The target is L-fucosyltransferase from Meloidogyne.

Target sequence: MGILAEIKKVDINDFYQIFQSPNSPLLIGIHARHGIDLTMHQRNQRYGHTVATSEYYKNAMEFFTKKIKNNLIIFLVISDNMSWAKRNIGGIEGSNKRIFIKYLNSGYREIDMAILAKCNHLIISTGTFSWWSAYLLQTKKNNSKIIYFGDWPKKGSLLERIVEKRDYFMPSWIPMK

Starting minibinder sequence: MSAFDLSPDFREFARRLSPFLAEQDKLYAEFEKWLEENEDPDEEDEEAMLRRFMEAEKELMRRMKEFFDSLQ

Co-folded model of the target and the binder:
């Protein structure tokens, strides 16, 4: 009852007030890049660019909910395509009263990155914004877990031949599909 | 105070971050323009342009990494 009431009081301006509590909710940022540039340009797909799927986000969220049993969990979703994110990132709450999903639209990429970098963990998309957010978070919180979409570049593609994945994903980051 | 409501440290971070994001936008716009102008390039030109774009992106990533490291 009291914990649920605390979650319902949380908005973007008050998240850092929660950080002062020793029993604060666990914040897991989700960056969901699903814009037209990745989904509509057939040449990008032919080169080997991939887009993280709804199954990826479900699996990544379940990774945390299965391992973390005793905290309130807030998934903070930031996306360039919020309509897609709301339709495709969610549905894991079930009857579990400790898991919440919030969709944030700050209107500014700088604020979005700062929010992601204040989380405890991240689930990221393809692309450099996700990469910057994850790198920044982990330099401040080296025990953070970063989940990334492992099917980039597409196997067998031109992009796979020219890209060194270690330039894009740190060794400690966790690939998922 | 509300910790997230435009603290001086946050405003300075945003101010220093914005040029990197603008440079990233420019890099992607240049690549998208090339794609529009070259719908059926020969294989050598296509690979060369993709390599050039990926190298430019890696250089931007390296500079952003240095910026973030400086915040420690």
């Amino acid at each position: 009852m009291g914990i649920l009431a605390e979650i319902k009081k949380v908005d973007i301006n008050d998240f850092y007030q929660i950080f002062q509590s020793p029993n604060s909710p666990l914040l897991i940022g989700i960056h969901a890049r699903h814009g037209i540039d990745l989904t509509m340009h057939q040449r990008n797909q032919r080169y080997g660019h991939t887009v993280a799927t709804s199954e990826y986000y479900k699996n990544a969220m379940e990774f945390f909910t299965k391992k973390i049993k005793n905290n309130l969990i807030i998934f903070l979703v930031i996306s360039d395509n919020m309509s897609w994110a709301k339709r495709n990132i969610g549905g894991i709450e079930g009857s579990n009263k400790r898991i919440f999903i919030k969709y944030l639209n700050s209107g500014y990429r700088e604020i979005d990155m700062a929010i992601l970098a204040k989380c405890n963990h991240l689930i990221i998309s393809t692309g450099t914004f996700s990469w910057w957010s994850a790198y920044l978070l982990q330099t401040k919180k080296n025990n953070s877990k970063i989940i990334y979409f492992g099917d980039w570049p597409k196997k067998g593609s031109l992009l796979e031949r020219i890209v060194e994945k270690r330039d894009y994903f740190m060794p400690s980051w966790i690939p998922m599909k | 105070m509300s910790a997230f409501d435009l603290s001086p440290d946050f405003r300075e971070f945003a101010r220093r971050l914005s040029p990197f994001l603008a440079e990233q936008d420019k890099l992607y716009a240049e690549f998208e323009k090339w794609l529009e102008e070259n719908e059926d390039p020969d294989e050598e030109d296509e690979e060369a342009m993709l390599r050039r774009f990926m190298e430019a992106e890696k250089e931007l990533m390296r500079r952003m990494k240095e910026f973030f490291d400086s915040l420690q």

All structures and effects on binding described here come from computation rather than experiment.

In which direction does A14L+E32Y push the binder's affinity?

Prediction: Upward. In the binder's first helix, A14 touches target E110, and the longer leucine also reaches target I7. Further along, E32 has no steady partner, whereas tyrosine lies against target D37 and hydrogen-bonds to N44. Either added nonpolar contact or the loss of an acid near D37 could help, but the replacements are not tested separately. Both enter the current lead.

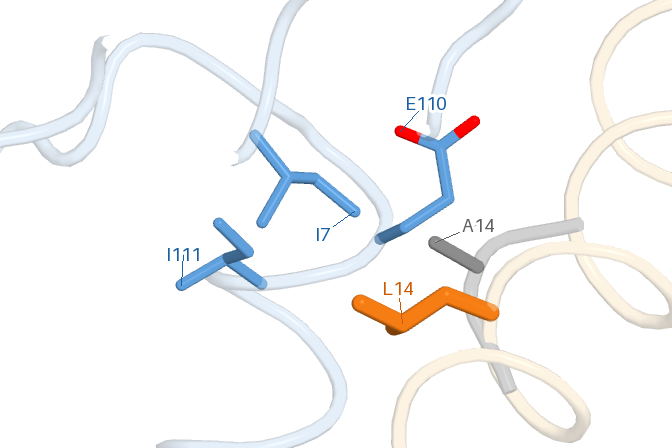
A14L beside target I7, E110 and I111, with the old side chain gray, the new one orange and target residues blue. These views use one predicted model apiece and draw its polar contacts as dashes; the text goes by what most predictions agree on, which may be fewer bonds.

Hypothetically, would A3F+F4L make the current lead worse or better at binding?

Prediction: Neither. In the N-terminal loop, A3 only grazes the target, while phenylalanine rests against target K118. F4 spans target I12, F15, F19, A114, I115 and K118, of which leucine keeps A114 and I115. Gain and loss may cancel, and neither replacement is kept.

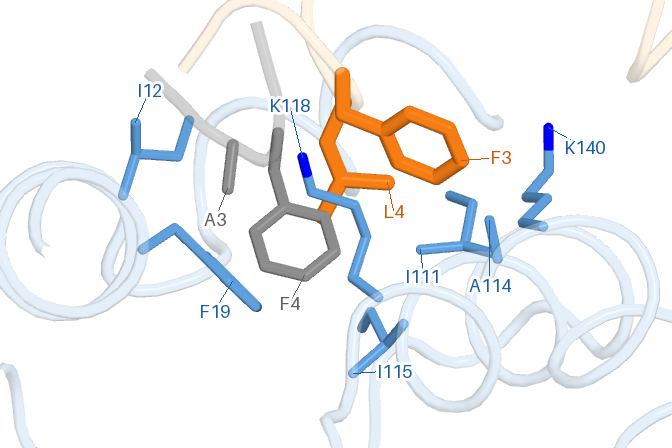
A3F+F4L with target I12, F19, A114, I115 and K118.

For the F13M+E39L variant, which way does binding change?

Prediction: Downward. Methionine meets target L136 just as F13 does in the first helix, and position 39, between the helices, only brushes target R43 either way. However, binder F4 loses target A114, I115 and K118. A rigid ring at 13 may help seat that loop, though the pairing leaves the cause uncertain. The current lead stands.

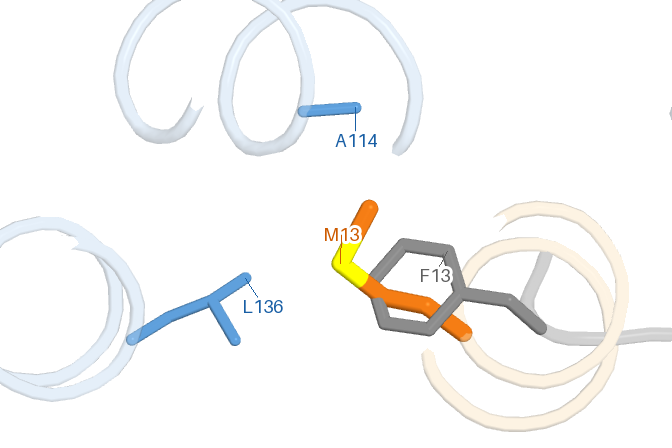
F13M near target A114 and L136.

Is F4L+R11E expected to increase affinity?

Prediction: No; little change is expected. Leucine retains only target I12 from the broad patch under F4. Binder R11 touches target L4 but sits near the like-charged K8, with which glutamate forms a salt bridge. Better charge pairing may offset the thinner packing. The pair is set aside.

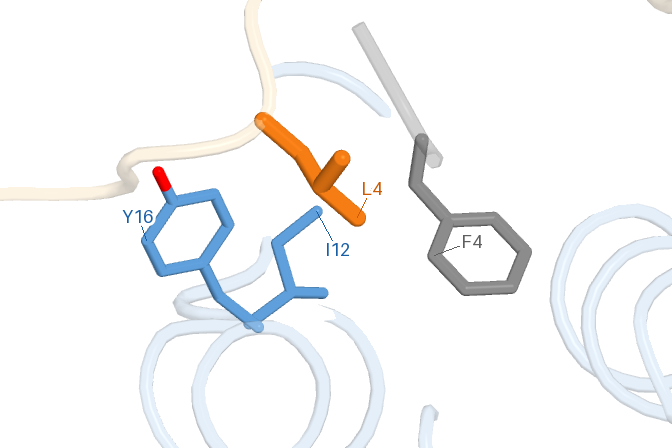
F4L near target I12 and Y16, with the old binder laid onto the new pose.

How does F10I+F31Y change affinity?

Prediction: It probably stays about the same. Both sit in the first helix. Isoleucine gives up F10's contact with target A114, and binder F4 also loses some packing. Tyrosine keeps F31's contact with target Y47, and its hydroxyl adds a hydrogen bond to N44, perhaps compensating. Neither is adopted.

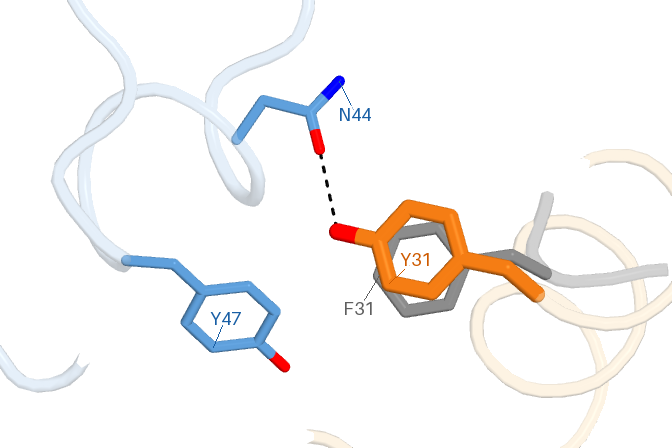
F31Y with target N44 and Y47.

In which direction does L21W+E46W push binding?

Prediction: Sharply downward. L21, midway along the first helix, fits against target R109, E110 and W132. Tryptophan keeps R109 but otherwise meets M113, T128 and F129. In the second helix, E46 forms salt bridges with target R43 and R46 and a hydrogen bond to Y47, all lost with tryptophan. The binder shifts, suggesting that extra bulk, lost charge pairing or both are to blame. The current lead is unchanged.

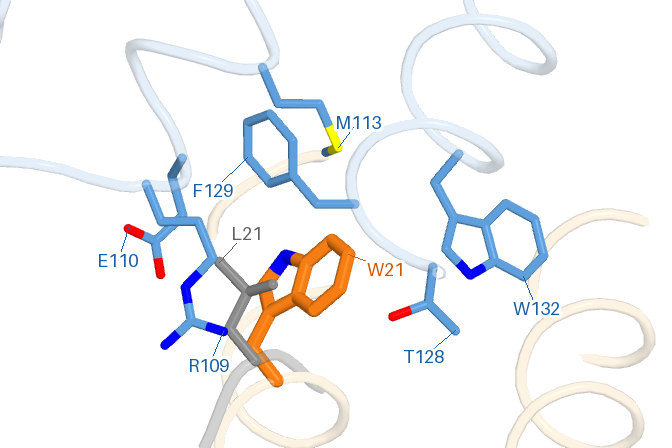
L21W among target R109, E110, M113, T128, F129 and W132.

Hypothetically, would M1V+A3F+L6W+A22K weaken or strengthen binding?

Prediction: Strengthen it. Binder M1 and A3 hardly engage the target. Now the backbone of V1 hydrogen-bonds to target K140, and F3 nestles against A114, A117, L136 and K140. Tryptophan extends L6's contact with target I7 to I12, while K22 finds no steady partner. Fuller hydrophobic coverage by the N-terminal loop is a plausible reason, though no single replacement can be credited. All four are carried forward.

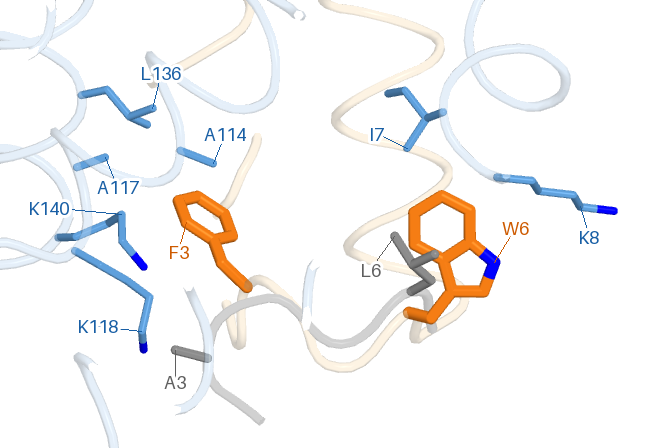
A3F+L6W near target I7, A114, A117, L136 and K140, with the old binder laid onto the new pose.

For the D5V+P19A variant, what is the direction of any change in binding?

Prediction: Downward. Neither position, in the N-terminal loop or the first helix, holds a steady target contact before or after, so direct contacts do not explain this. Elsewhere, binder V1, L14 and S18 lose contacts with target K140, L4 and I3, respectively, hinting at an effect on binder shape. Both replacements are dropped.

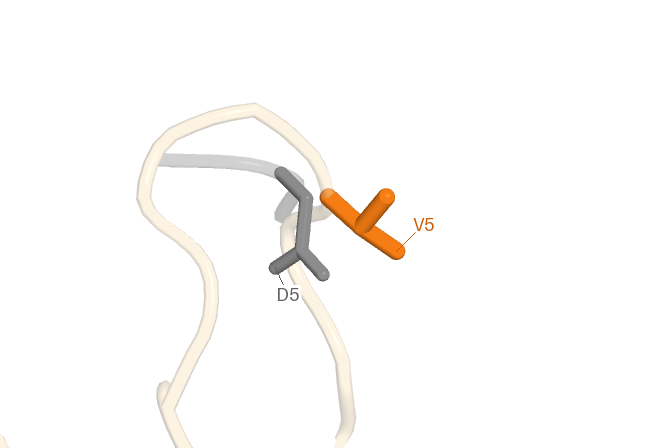
D5V, with no target residue close enough to draw.

Is L14K+F20Y+Y28D+L50I expected to raise affinity?

Prediction: No; a large decrease is expected. Lysine at 14 loses target L4 and I7, bringing a charge to a largely hydrophobic spot. Y20 loses the contact F20 makes with target W132, and D28 has no steady partner where Y28 skims R33 and D37. In the second helix, I50 keeps target Y47 and L158 but releases L159 and I162. The binder also moves. With so many changes the blame cannot be assigned, and none is kept.

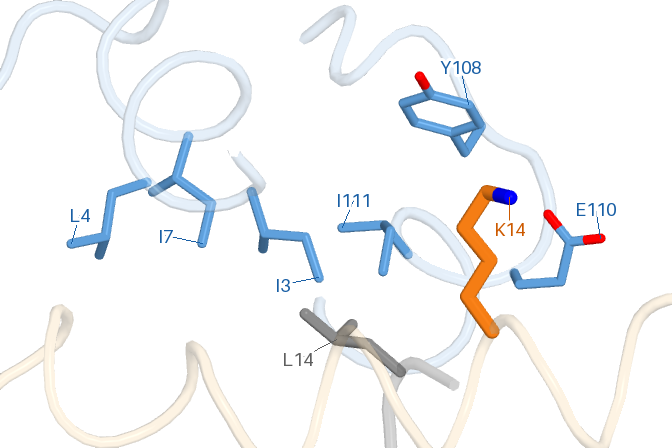
L14K near target L4, I7, Y108, E110 and I111.

How does V1D+E47W change affinity?

Prediction: It probably falls steeply. Aspartate at the N-terminus loses V1's backbone hydrogen bond to target K140. In the second helix, E47 touches target L158 and forms a salt bridge with R161. Tryptophan lies against R161 and I162 but cannot pair with the charge, and binder R51 loses I162. The new ring seems a poor trade for these polar links. The current lead stays.

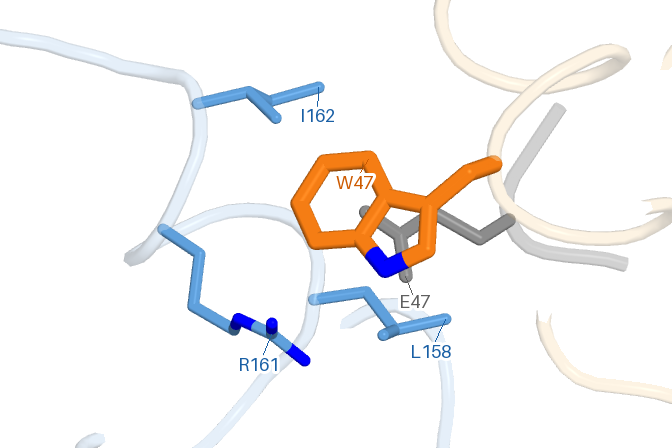
E47W with target L158, R161 and I162.

In which direction does L17F+S18A+D25N+E39M push binding?

Prediction: Hardly anywhere. Along the first helix, F17 keeps target M113 and trades E110 for W132. Alanine removes S18's hydrogen bond to target E110, and asparagine turns D25's salt bridge with R109 into a hydrogen bond. Position 39 stays peripheral. The binder repositions and its N-terminal loop exchanges contacts, which may balance the weaker polar pairing. The set is not retained.

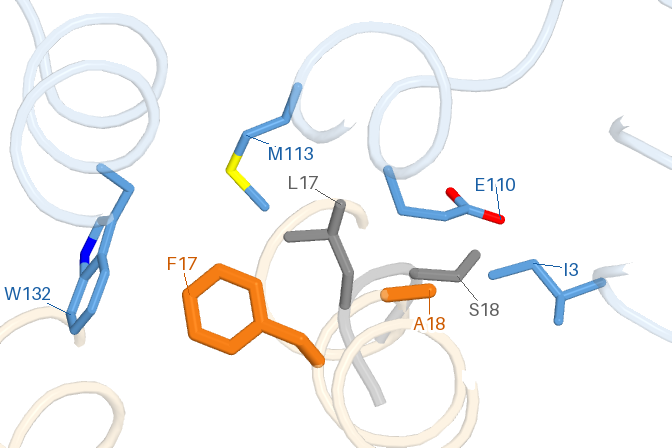
L17F+S18A with target I3, E110, M113 and W132.

Hypothetically, would Y28E+L60A make binding worse or better?

Prediction: Neither, to any clear degree. Glutamate replaces a marginal tyrosine contact with a like charge near target D37. In the second helix, alanine largely withdraws from target W132, which L60 covers, and binder M61 loses W132 too. Both changes look unfavorable, and a new contact between binder Q24 and target T128 does not clearly explain the tolerance. Neither is taken up.

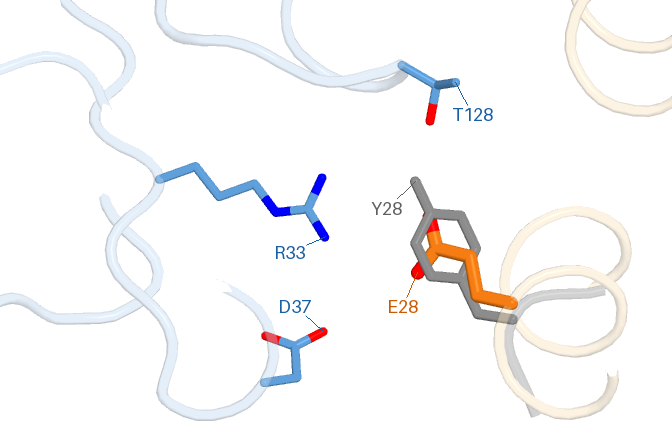
Y28E near target R33, D37 and T128.

For the S2D+F4L variant, which way does binding move?

Prediction: Upward. S2 has no steady partner, whereas aspartate hydrogen-bonds to target Y16 and forms a salt bridge with K118. Leucine at 4 preserves nearly all of F4's hydrophobic patch, losing only target I111. Since F4L appeared in two neutral rounds, D2 is the likelier contributor, but the surrounding loop has changed since then. Both join the current lead.

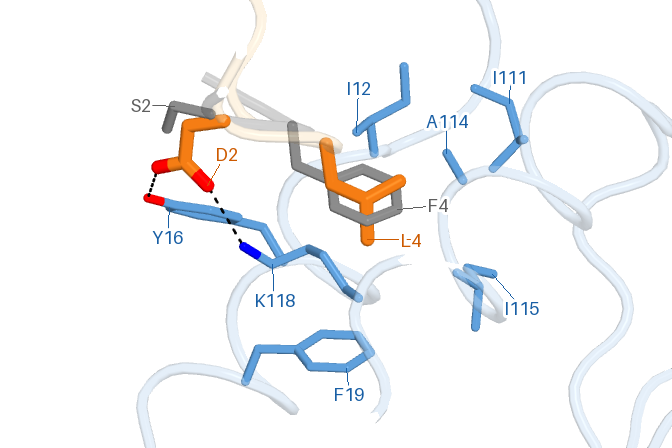
S2D+F4L with target I12, Y16, F19, I115 and K118.

Is L50I+Q72N expected to increase affinity?

Prediction: No; it should stay about level. Isoleucine keeps target Y47 and I162 but loses L158 and L159. At the C-terminus, the shorter asparagine loses Q72's hydrogen bond to the backbone of target T139. These contacts appear dispensable here, which suggests that L50I alone does not account for the earlier steep drop. The pair is left out.

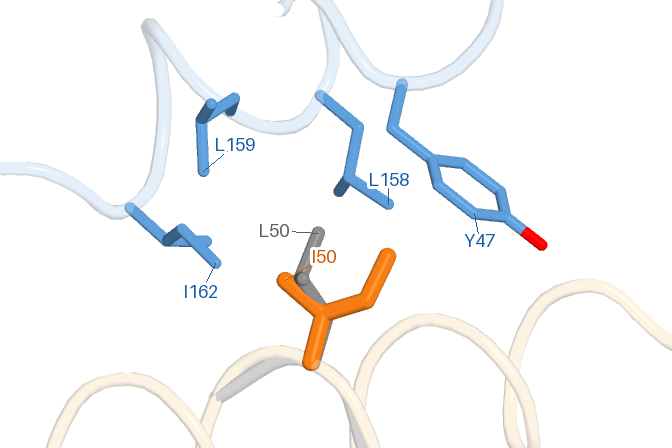
L50I among target Y47, L158, L159 and I162.

How does R11E+R15E change affinity?

Prediction: It probably leaves it much the same. In the first helix, E11 keeps R11's contact with target L4 and adds a salt bridge to K8. E15 settles against target M1 and L4, where R15 makes only glancing contact. Losses elsewhere, including binder D2's hydrogen bond to target Y16, may offset this. The current lead remains.

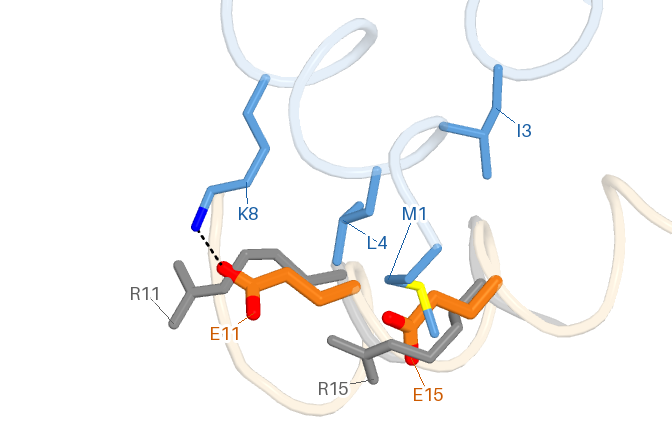
R11E+R15E with target M1, I3, L4 and K8.

In which direction does R11M+W34F+K65A+F68W push binding?

Prediction: Strongly downward. M11 adds target I7, position 34 goes from faint contact to none that is steady, and A65 touches target W131 as well as Y135. Near the end of the second helix, F68 sits against target W132, Y135 and L136; tryptophan leaves W132 and reaches T139 and K140. Binder D2 loses its bonds to Y16 and K118, and F3 loses A114. The larger ring may crowd the N-terminal loop, but this is not isolated. All four are discarded.

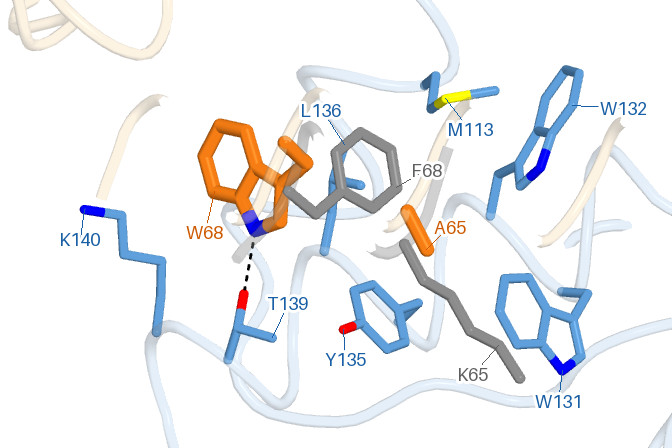
K65A+F68W with target W131, W132, Y135, L136, T139 and K140.

The best design overall carries M1V+S2D+A3F+F4L+L6W+A14L+A22K+E32Y. It is predicted to bind far better than the starting design, with a confidently modelled interface.

Final sequence: VDFLDWSPDFREFLRRLSPFLKEQDKLYAEFYKWLEENEDPDEEDEEAMLRRFMEAEKELMRRMKEFFDSLQ

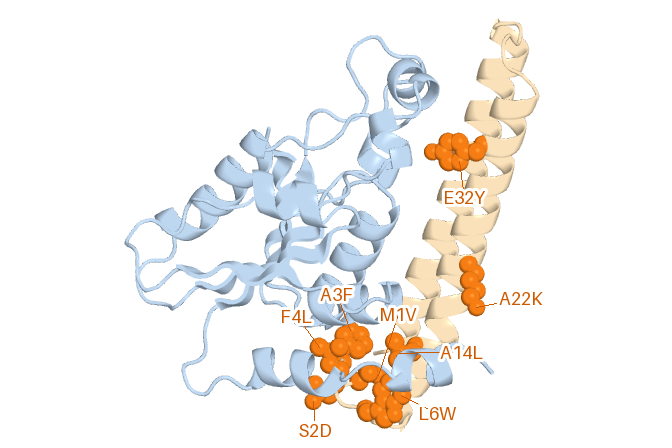
The final complex, with the target pale blue, the binder pale orange and side chains that differ from the start as orange spheres.

For this target, the predictions favor a hydrophobic N-terminal loop with a polar anchor. Binder F3 covers target A114, A117 and L136, leucine or phenylalanine at 4 fills the patch around I12, F19 and I115, and W6 meets I7, while D2 pairs with Y16 and K118. Along the first helix they favor F13 against target L136, leucines at 14 and 21 around E110, and Y32 beside N44.

In the second helix, the modelled interface uses acids at 46 and 47 for target R43, R46 and R161. Nonpolar side chains at 50, 54, 61, 64 and 68 cover the surface from target Y47 and L159 to W132 and Y135, with some tolerance at 50 and 60. The changes to avoid are tryptophan at 21, 46, 47 or 68, a charge at 1 or 14, and the combinations D5V+P19A and F13M+E39L. Each warning rests on replacements made together, so the individual culprits remain inferred.